# Side chains at the interface of a minibinder and a YdhG-like protein

Our target was a bacterial YdhG-like domain-containing protein.

Target sequence: MTNRNDKVDQLMERLDHPHKDAVEHLRAVILAVDPGITEQVKWNAPSFRYGGDDRVTFQLKSQDVQLVFHRGAAVREDAETFAFTDDTGLMQWRTNDRAVVAFKDLAEAEANEQAFSGLVRRWIEA

Starting minibinder: QLSEWYEDYKDDADEFLEFLKRKRKEAKGKKTKEAKEVLKLAAEDGLDEAADADEDADGDVDENYFPYWTMMWLYEDFQREKRA

This is the structural model for those sequences.
């Protein structure tokens, strides 16, 4: 894939997580959604940018695999009125524009792969 | 712990640390979920051996566990505030 980053590869090589296989799988799924998605290391985890903003970032300090959905640091005119409809049920909302998706293991990530991929596609365009 | 994330905030380190101190002060005495998250993050960042250690450290990172993405969201809030 042309949107891979060697620094994220290096992070993954040294990662000690019980569900590292799920992280690698979901990383590949996210990168495949759109060639305009790029990755970097942020907060000691893989993080994915689109349109110049950080949009999805792994959280890997717990036993499950969590992904933070966020809109980045840019000041946005629609910040208070932003509303996103999650047709998958995967998102656990913290604010109107910040949510967490969690998978227990690779099996759960694979079972929800199509829904997750579509969710990411809709999210990065919102 | 703060050194682990230094690469992500280093360009704004002094201002971001002042922002965190202010948010901790604003959260003090509040019972909201957000205030508890701010106070938890501030305690983790201030727990070197020279810190005031008189507060009730349950040690229990309980049901509202938000370790490093709370930091991520706080840094985003800081940057939005700075840019606004």
């Amino acid at each position: 894939m042309t949107n891979r980053n060697d620094k994220v590869d290096q992070l993954m090589e040294r990662l000690d997580h019980p569900h590292k296989d799920a992280v690698e799988h979901l990383r590949a799924v996210i990168l495949a959604v759109d060639p305009g998605i790029t990755e970097q290391v942020k907060w000691n985890a893989p993080s994915f940018r689109y349109g110049g903003d950080d949009r999805v970032t792994f959280q890997l300090k717990s036993q499950d695999v969590q992904l933070v959905f966020h809109r980045g640091a840019a000041v946005r005119e629609d910040a208070e009125t932003f509303a996103f409809t999650d047709d998958t049920g995967l998102m656990q909302w913290r604010t109107n524009d910040r949510a967490v998706v969690a998978f227990k293991d690779l099996a759960e990530a694979e079972a929800n792969e199509q829904a997750f991929s579509g969710l990411v596609r809709r999210w990065i365009e919102a | 712990q703060l050194s682990e994330w230094y690469e992500d905030y280093k360009d704004d380190a002094d201002e971001f640390l002042e922002f965190l101190k202010r948010k901790r002060k604003e959260a003090k005495g509040k019972k909201t979920k957000e205030a508890k998250e701010v106070l938890k993050l501030a305690a983790e960042d201030g727990l070197d051996e020279a810190a005031d250690a008189d507060e009730d450290a349950d040690g229990d990172v309980d049901e509202n566990y938000f370790p490093y993405w709370t930091m991520m969201w706080l840094y985003e809030d800081f940057q939005r505030e700075k840019r606004a």

Every structure and binding effect here was predicted by computation; none was measured.

## Y65Q and E76P

We began with Y65Q and E76P together. The binder's Tyr65, in a loop, had no lasting target contact. Its Glu76, on helix 4, hydrogen-bonded to the target's His70, lay against Gly72 and formed a salt bridge with Arg98.

Where these mutations were made, predicted affinity slipped, and the starting design remained the incumbent. No reliable pose emerged. Proline probably cost both the charge pair and some helix stability, although Y65Q may have contributed.

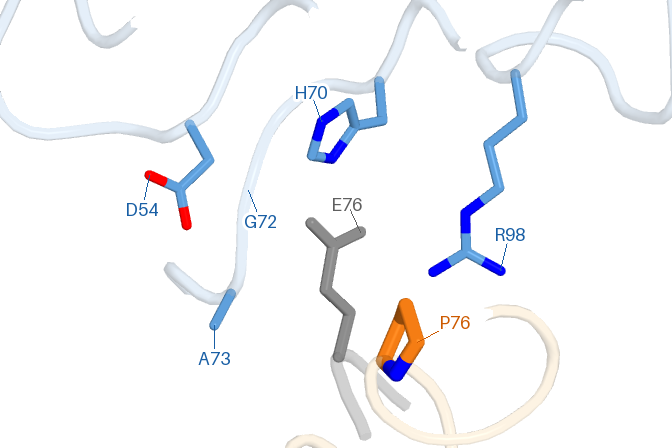
E76P overlaid on the earlier pose, with the old side chain gray, the new one orange, and target residues including His70, Gly72 and Arg98 blue. Dashes in these pictures mark polar contacts in a single prediction; a bond that most other predictions lack is treated as absent in the text.

## W5Y and A84Q

Next came W5Y and A84Q. The binder's Trp5, on helix 1, rested on the target's Trp43, while its terminal Ala84 grazed target Val75.

With both mutations, the binder was predicted to rank above the incumbent, and they were carried forward. Tyr5 touched target Asn44 as well as Trp43, and the longer Gln84 settled against Val75. Either added contact could have helped.

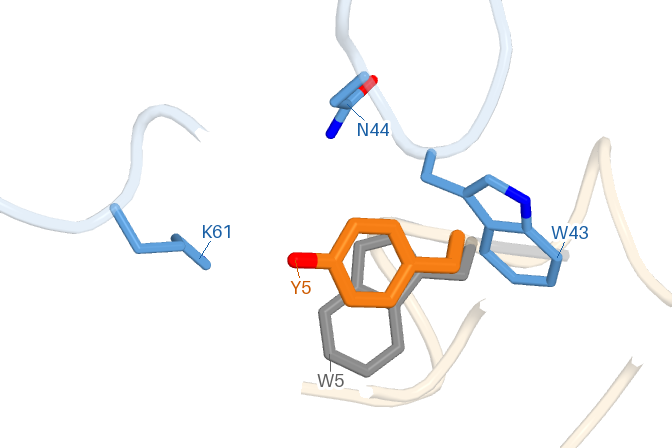
W5Y beside target Trp43, Asn44 and Lys61.

## R80K

R80K changed a helix 4 arginine that hydrogen-bonded to the target's Gly72 backbone, touched Ala73 and paired with Asp97, close to the like-charged Arg98.

In silico, this variant's affinity declined sharply relative to the incumbent, and its pose was uncertain. Lysine kept the charge, so the likely loss was arginine's broad guanidinium group, which can engage several partners at once.

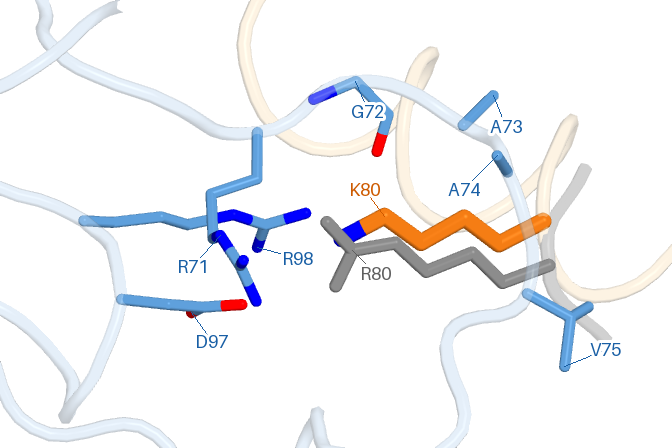
R80K overlaid on the earlier pose, near target Gly72, Ala73, Asp97 and Arg98.

## E4T

Back on helix 1, E4T replaced a glutamate that made a backbone hydrogen bond to target Asn44 and a salt bridge with Lys61.

With threonine there, computed affinity fell steeply, and no dependable pose was found. Short and neutral, threonine could not form that salt bridge, and it may also have weakened the helix.

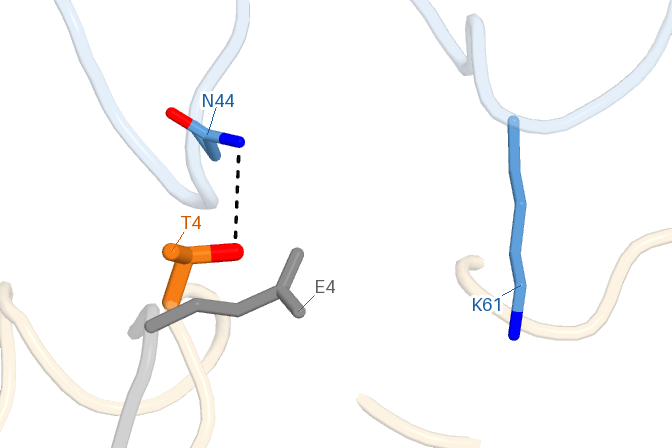
E4T beside target Asn44 and Lys61.

## M72Y and R80K

This variant combined M72Y with R80K. On helix 4, Met72 nestled among the target's Trp43, Thr57, Val68 and His70, while Arg80 linked target Gly72 and Asp97.

The pair placed the binder far below the incumbent in the predictions, without a trustworthy pose. Tyrosine might have crowded the site, but R80K had been very costly alone, so we learned little about M72Y itself.

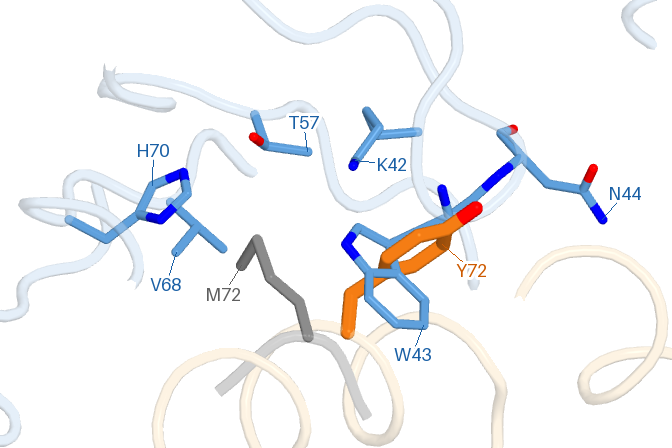
M72Y overlaid on the earlier pose, among target Trp43, Thr57, Val68 and His70.

## F66N

F66N altered a binder loop phenylalanine that had no consistent partner on the target.

In silico, affinity improved, and this variant became the incumbent. Asn66 only brushed the target's Gln59 and Gln66, but its neighbours adjusted. Binder Trp69 gained packing and a hydrogen bond with target Gln66, and binder Tyr68 traded target Arg94 for Lys61. A small polar residue perhaps let the loop settle against this polar patch.

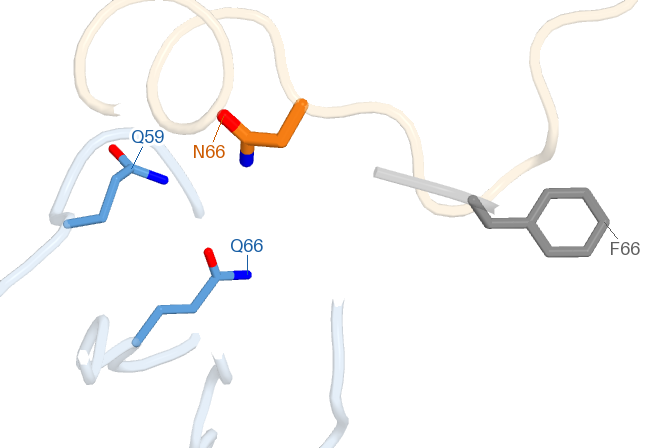
F66N near target Gln59 and Gln66, with the old binder overlaid on the new pose.

## K33D

K33D reversed the charge of a helix 3 lysine that only skimmed the target's Arg94.

Where this mutation was made, predicted affinity plunged, leaving no clear pose. That faint contact did not explain the loss; an effect on the binder's own fold was one possibility.

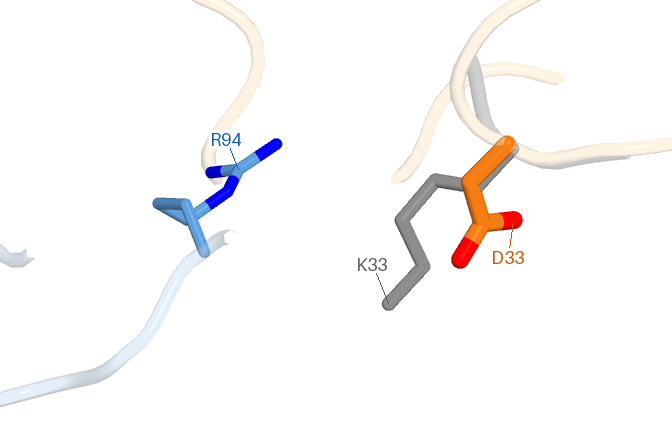
K33D overlaid on the earlier pose, near target Arg94.

## M72I

M72I brought us back to the binder's Met72, which now contacted target Trp43, Gln59 and Val68.

With M72I, the binder was expected to rank far below the incumbent. Of those partners, isoleucine kept only Trp43, and binder Arg80 lost its salt bridge to target Asp97. New contacts elsewhere did not compensate. A side chain branched near the backbone apparently fitted less well than long, flexible methionine.

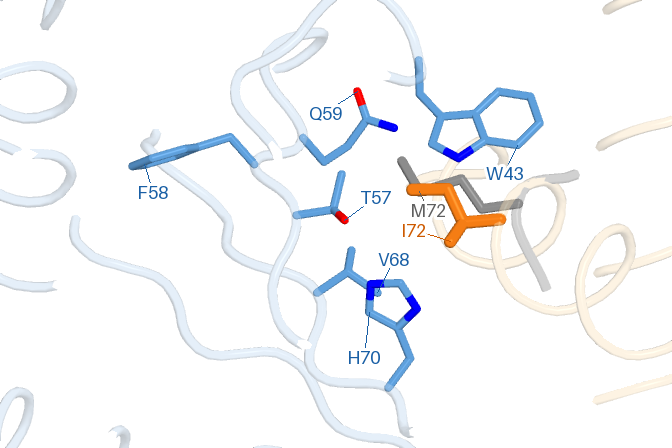
M72I among target Trp43, Thr57, Gln59 and Val68.

## N66D and E76W

Then came N66D with E76W. Binder Asn66 lightly touched target Gln59 and Gln66, while Glu76 hydrogen-bonded to target His70 and the Gly72 backbone and paired with Arg98.

Modelled affinity declined relative to the incumbent. Asp66 met target Lys61, and Trp76 lay across target Val68, His70 and Arg98 without the salt bridge. The pose shifted, and binder Glu4 lost its links to target Asn44 and Lys61. Accommodating the large ring may have displaced helix 1, but neither mutation was tested alone.

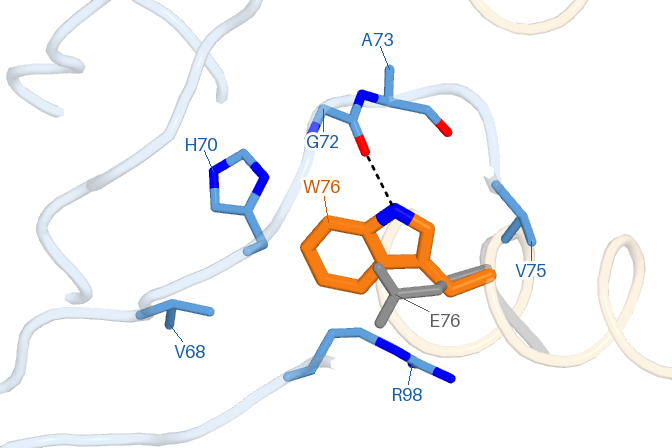
E76W near target Val68, His70 and Arg98, with the old binder overlaid on the new pose.

## W73F

W73F trimmed a helix 4 aromatic that lay on the target's strand residues Val68, Arg94, Arg98 and Val100.

With this mutation, predicted affinity climbed, giving us a new incumbent. Phe73 gave up Val100 but kept the other partners, and binder Glu76 gained packing against target Arg98. The smaller ring may have covered the valine and arginine stems while leaving that charge pair room to settle.

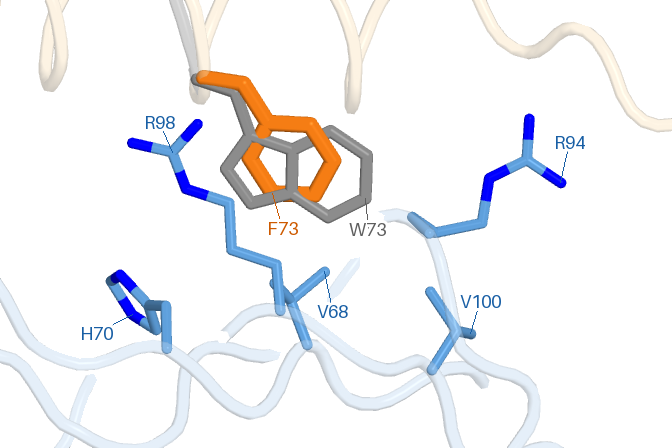
W73F against target Val68, Arg94, Arg98 and Val100.

## E76S

E76S shortened the binder glutamate that engaged the target's loop at His70, Gly72 and Ala73, along with Arg98.

With serine, the binder's predicted rank was far below the incumbent's, and its placement was unresolved. Serine lacked the charge and presumably the reach to join those partners.

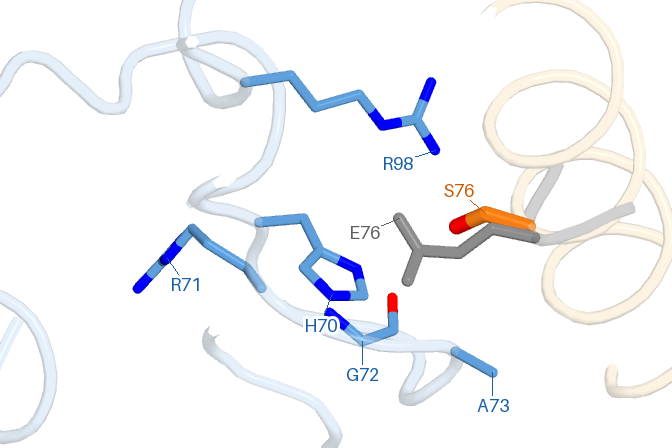
E76S overlaid on the earlier pose, near target His70, Gly72 and Arg98.

## W69T

W69T replaced a helix 4 tryptophan that spread over the target's Gln59, Gln66, Val68, Arg94 and Val100, hydrogen-bonding to Gln66.

In silico, affinity improved over the incumbent, and the mutation was kept. Binder Thr69 and Tyr5 both hydrogen-bonded to target Gln59, while binder Asn66 leaned on Gln59 and bonded to the target's Lys61 backbone. Removing bulk seemingly allowed a polar network worth more than the lost packing.

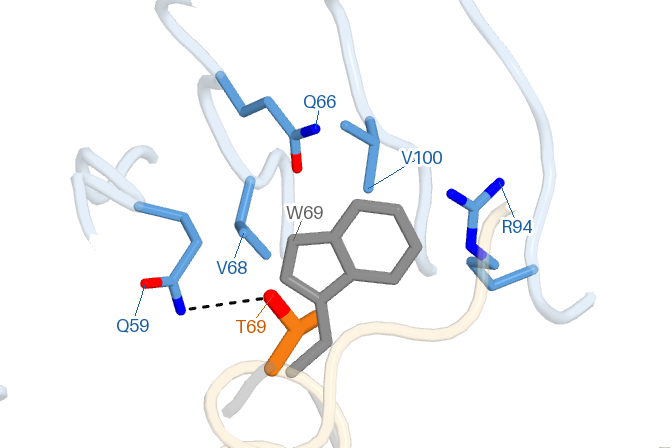
W69T near target Gln59, Gln66, Val68, Arg94 and Val100.

## N66W

N66W exchanged that loop asparagine, with its contacts to target Gln59 and the Lys61 backbone, for tryptophan.

Where this was done, computed affinity dropped heavily. Trp66 still touched Gln59, but the backbone hydrogen bond vanished, as did binder Tyr5's bond to Gln59. As with the original phenylalanine, a large ring seemed poorly suited to this polar spot.

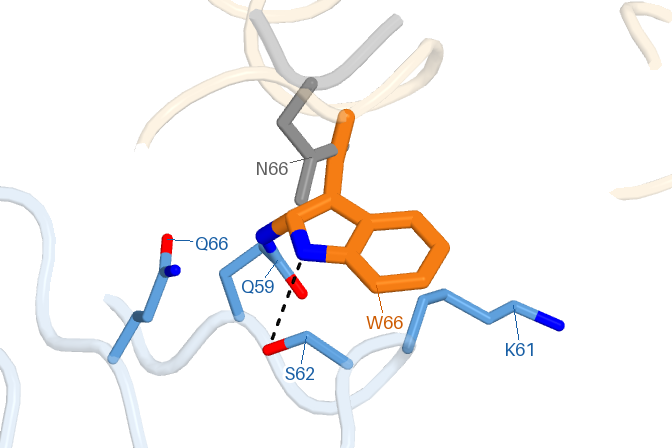
N66W beside target Gln59, Lys61, Ser62 and Gln66.

## M72V

M72V shortened the binder's Met72, then seated against target Trp43, Thr57 and Val68.

With valine, the binder was predicted to rank far below the incumbent. Val72 retained those partners and added His70, but the pose shifted, and binder Tyr5 and Asn66 lost their links to target Gln59. Bringing a short side chain into contact probably pulled the rest out of register.

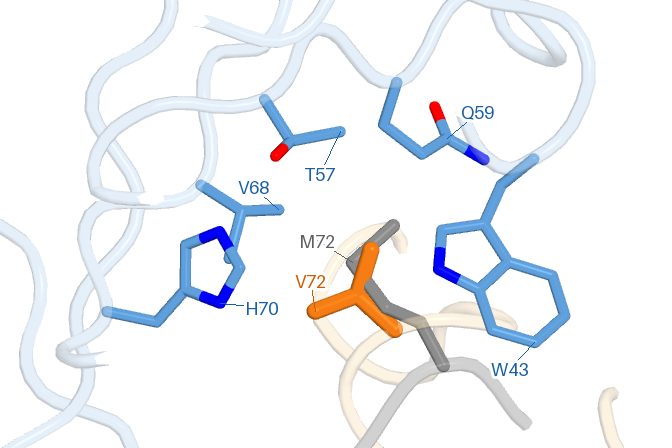
M72V among target Trp43, Thr57, Val68 and His70.

## E76P

Here E76P came alone, replacing the binder glutamate bonded to target His70, Gly72 and Arg98.

Modelled affinity declined steeply relative to the incumbent, with no convincing pose. Proline may have distorted helix 4, although serine's similar result suggested that losing the carboxylate was reason enough.

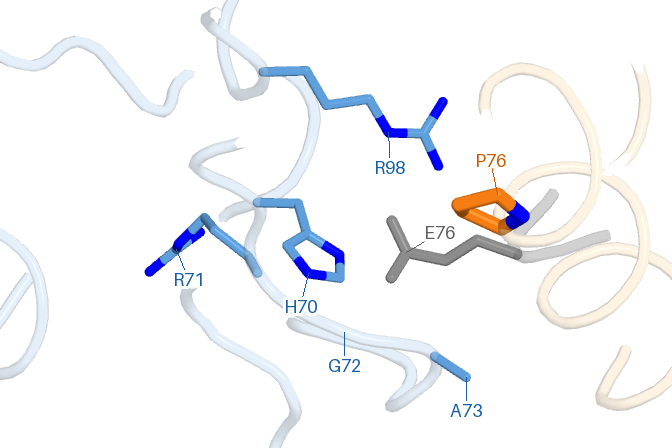
E76P overlaid on the earlier pose, beside target His70, Gly72, Ala73 and Arg98.

## Y68Q and E76M

Y68Q and E76M both fell on helix 4, where Tyr68 rested on target Lys61 and Glu76 joined target His70, Gly72 and Arg98.

Where both were made, predicted affinity fell a long way. Gln68 hydrogen-bonded to the target backbone at Trp43, Leu60 and Lys61, but binder Tyr5 and Asn66 lost their hydrogen bonds. Met76 kept much of glutamate's packing and none of its polar bonds. That plausibly hurt, though the mutations' effects could not be separated.

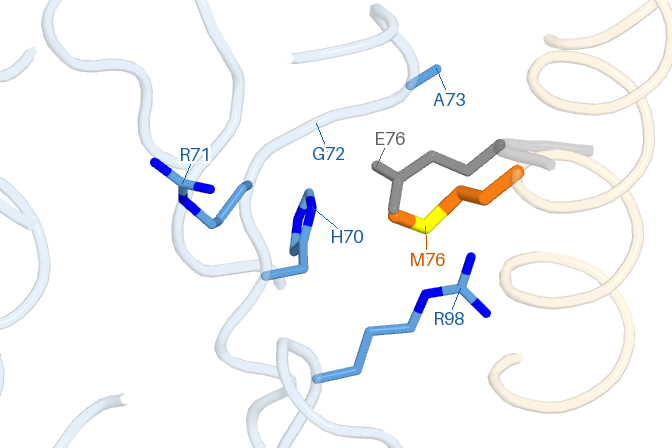
E76M near target His70, Gly72 and Arg98.

## W5Y, F66N, W69T, W73F and A84Q together

The best design carried these five mutations. It had a confidently modelled interface and was predicted to bind far better than the start.

Final sequence: QLSEYYEDYKDDADEFLEFLKRKRKEAKGKKTKEAKEVLKLAAEDGLDEAADADEDADGDVDENYNPYTTMMFLYEDFQREKRQ

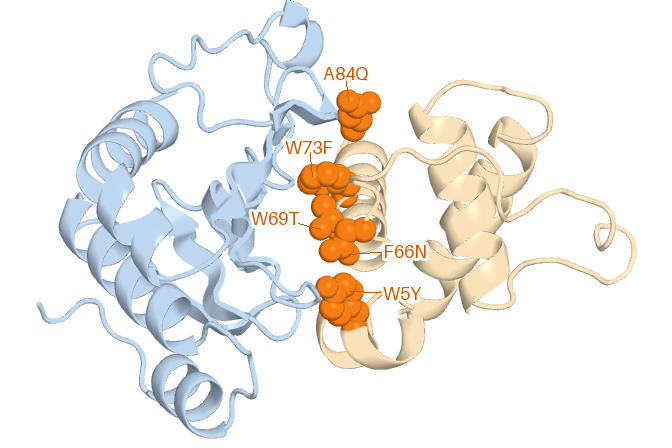
The final complex, with the target pale blue, the binder pale orange and side chains differing from the start as orange spheres.

So what did this target want? On the binder's helix 4, the predictions favored Glu76 and Arg80, long charged residues that held the target's Gly72 backbone while pairing with Arg98 and Asp97. They favored flexible Met72 against target Trp43, Thr57 and Val68, with the modest ring of Phe73 beside it.

Around target Gln59 and Lys61, they favored small hydrogen-bonding residues, the binder's Asn66 and Thr69. On helix 1, acidic Glu4 paired with target Lys61, while Tyr5 and Asp8 met target Trp43. Tyr5 and Gln84 were supported only as a pair.

The predictions argued against isoleucine or valine at binder position 72, large rings at 66, lysine at 80, threonine at 4 and aspartate at 33. And every variant that gave up Glu76 was predicted to bind less well.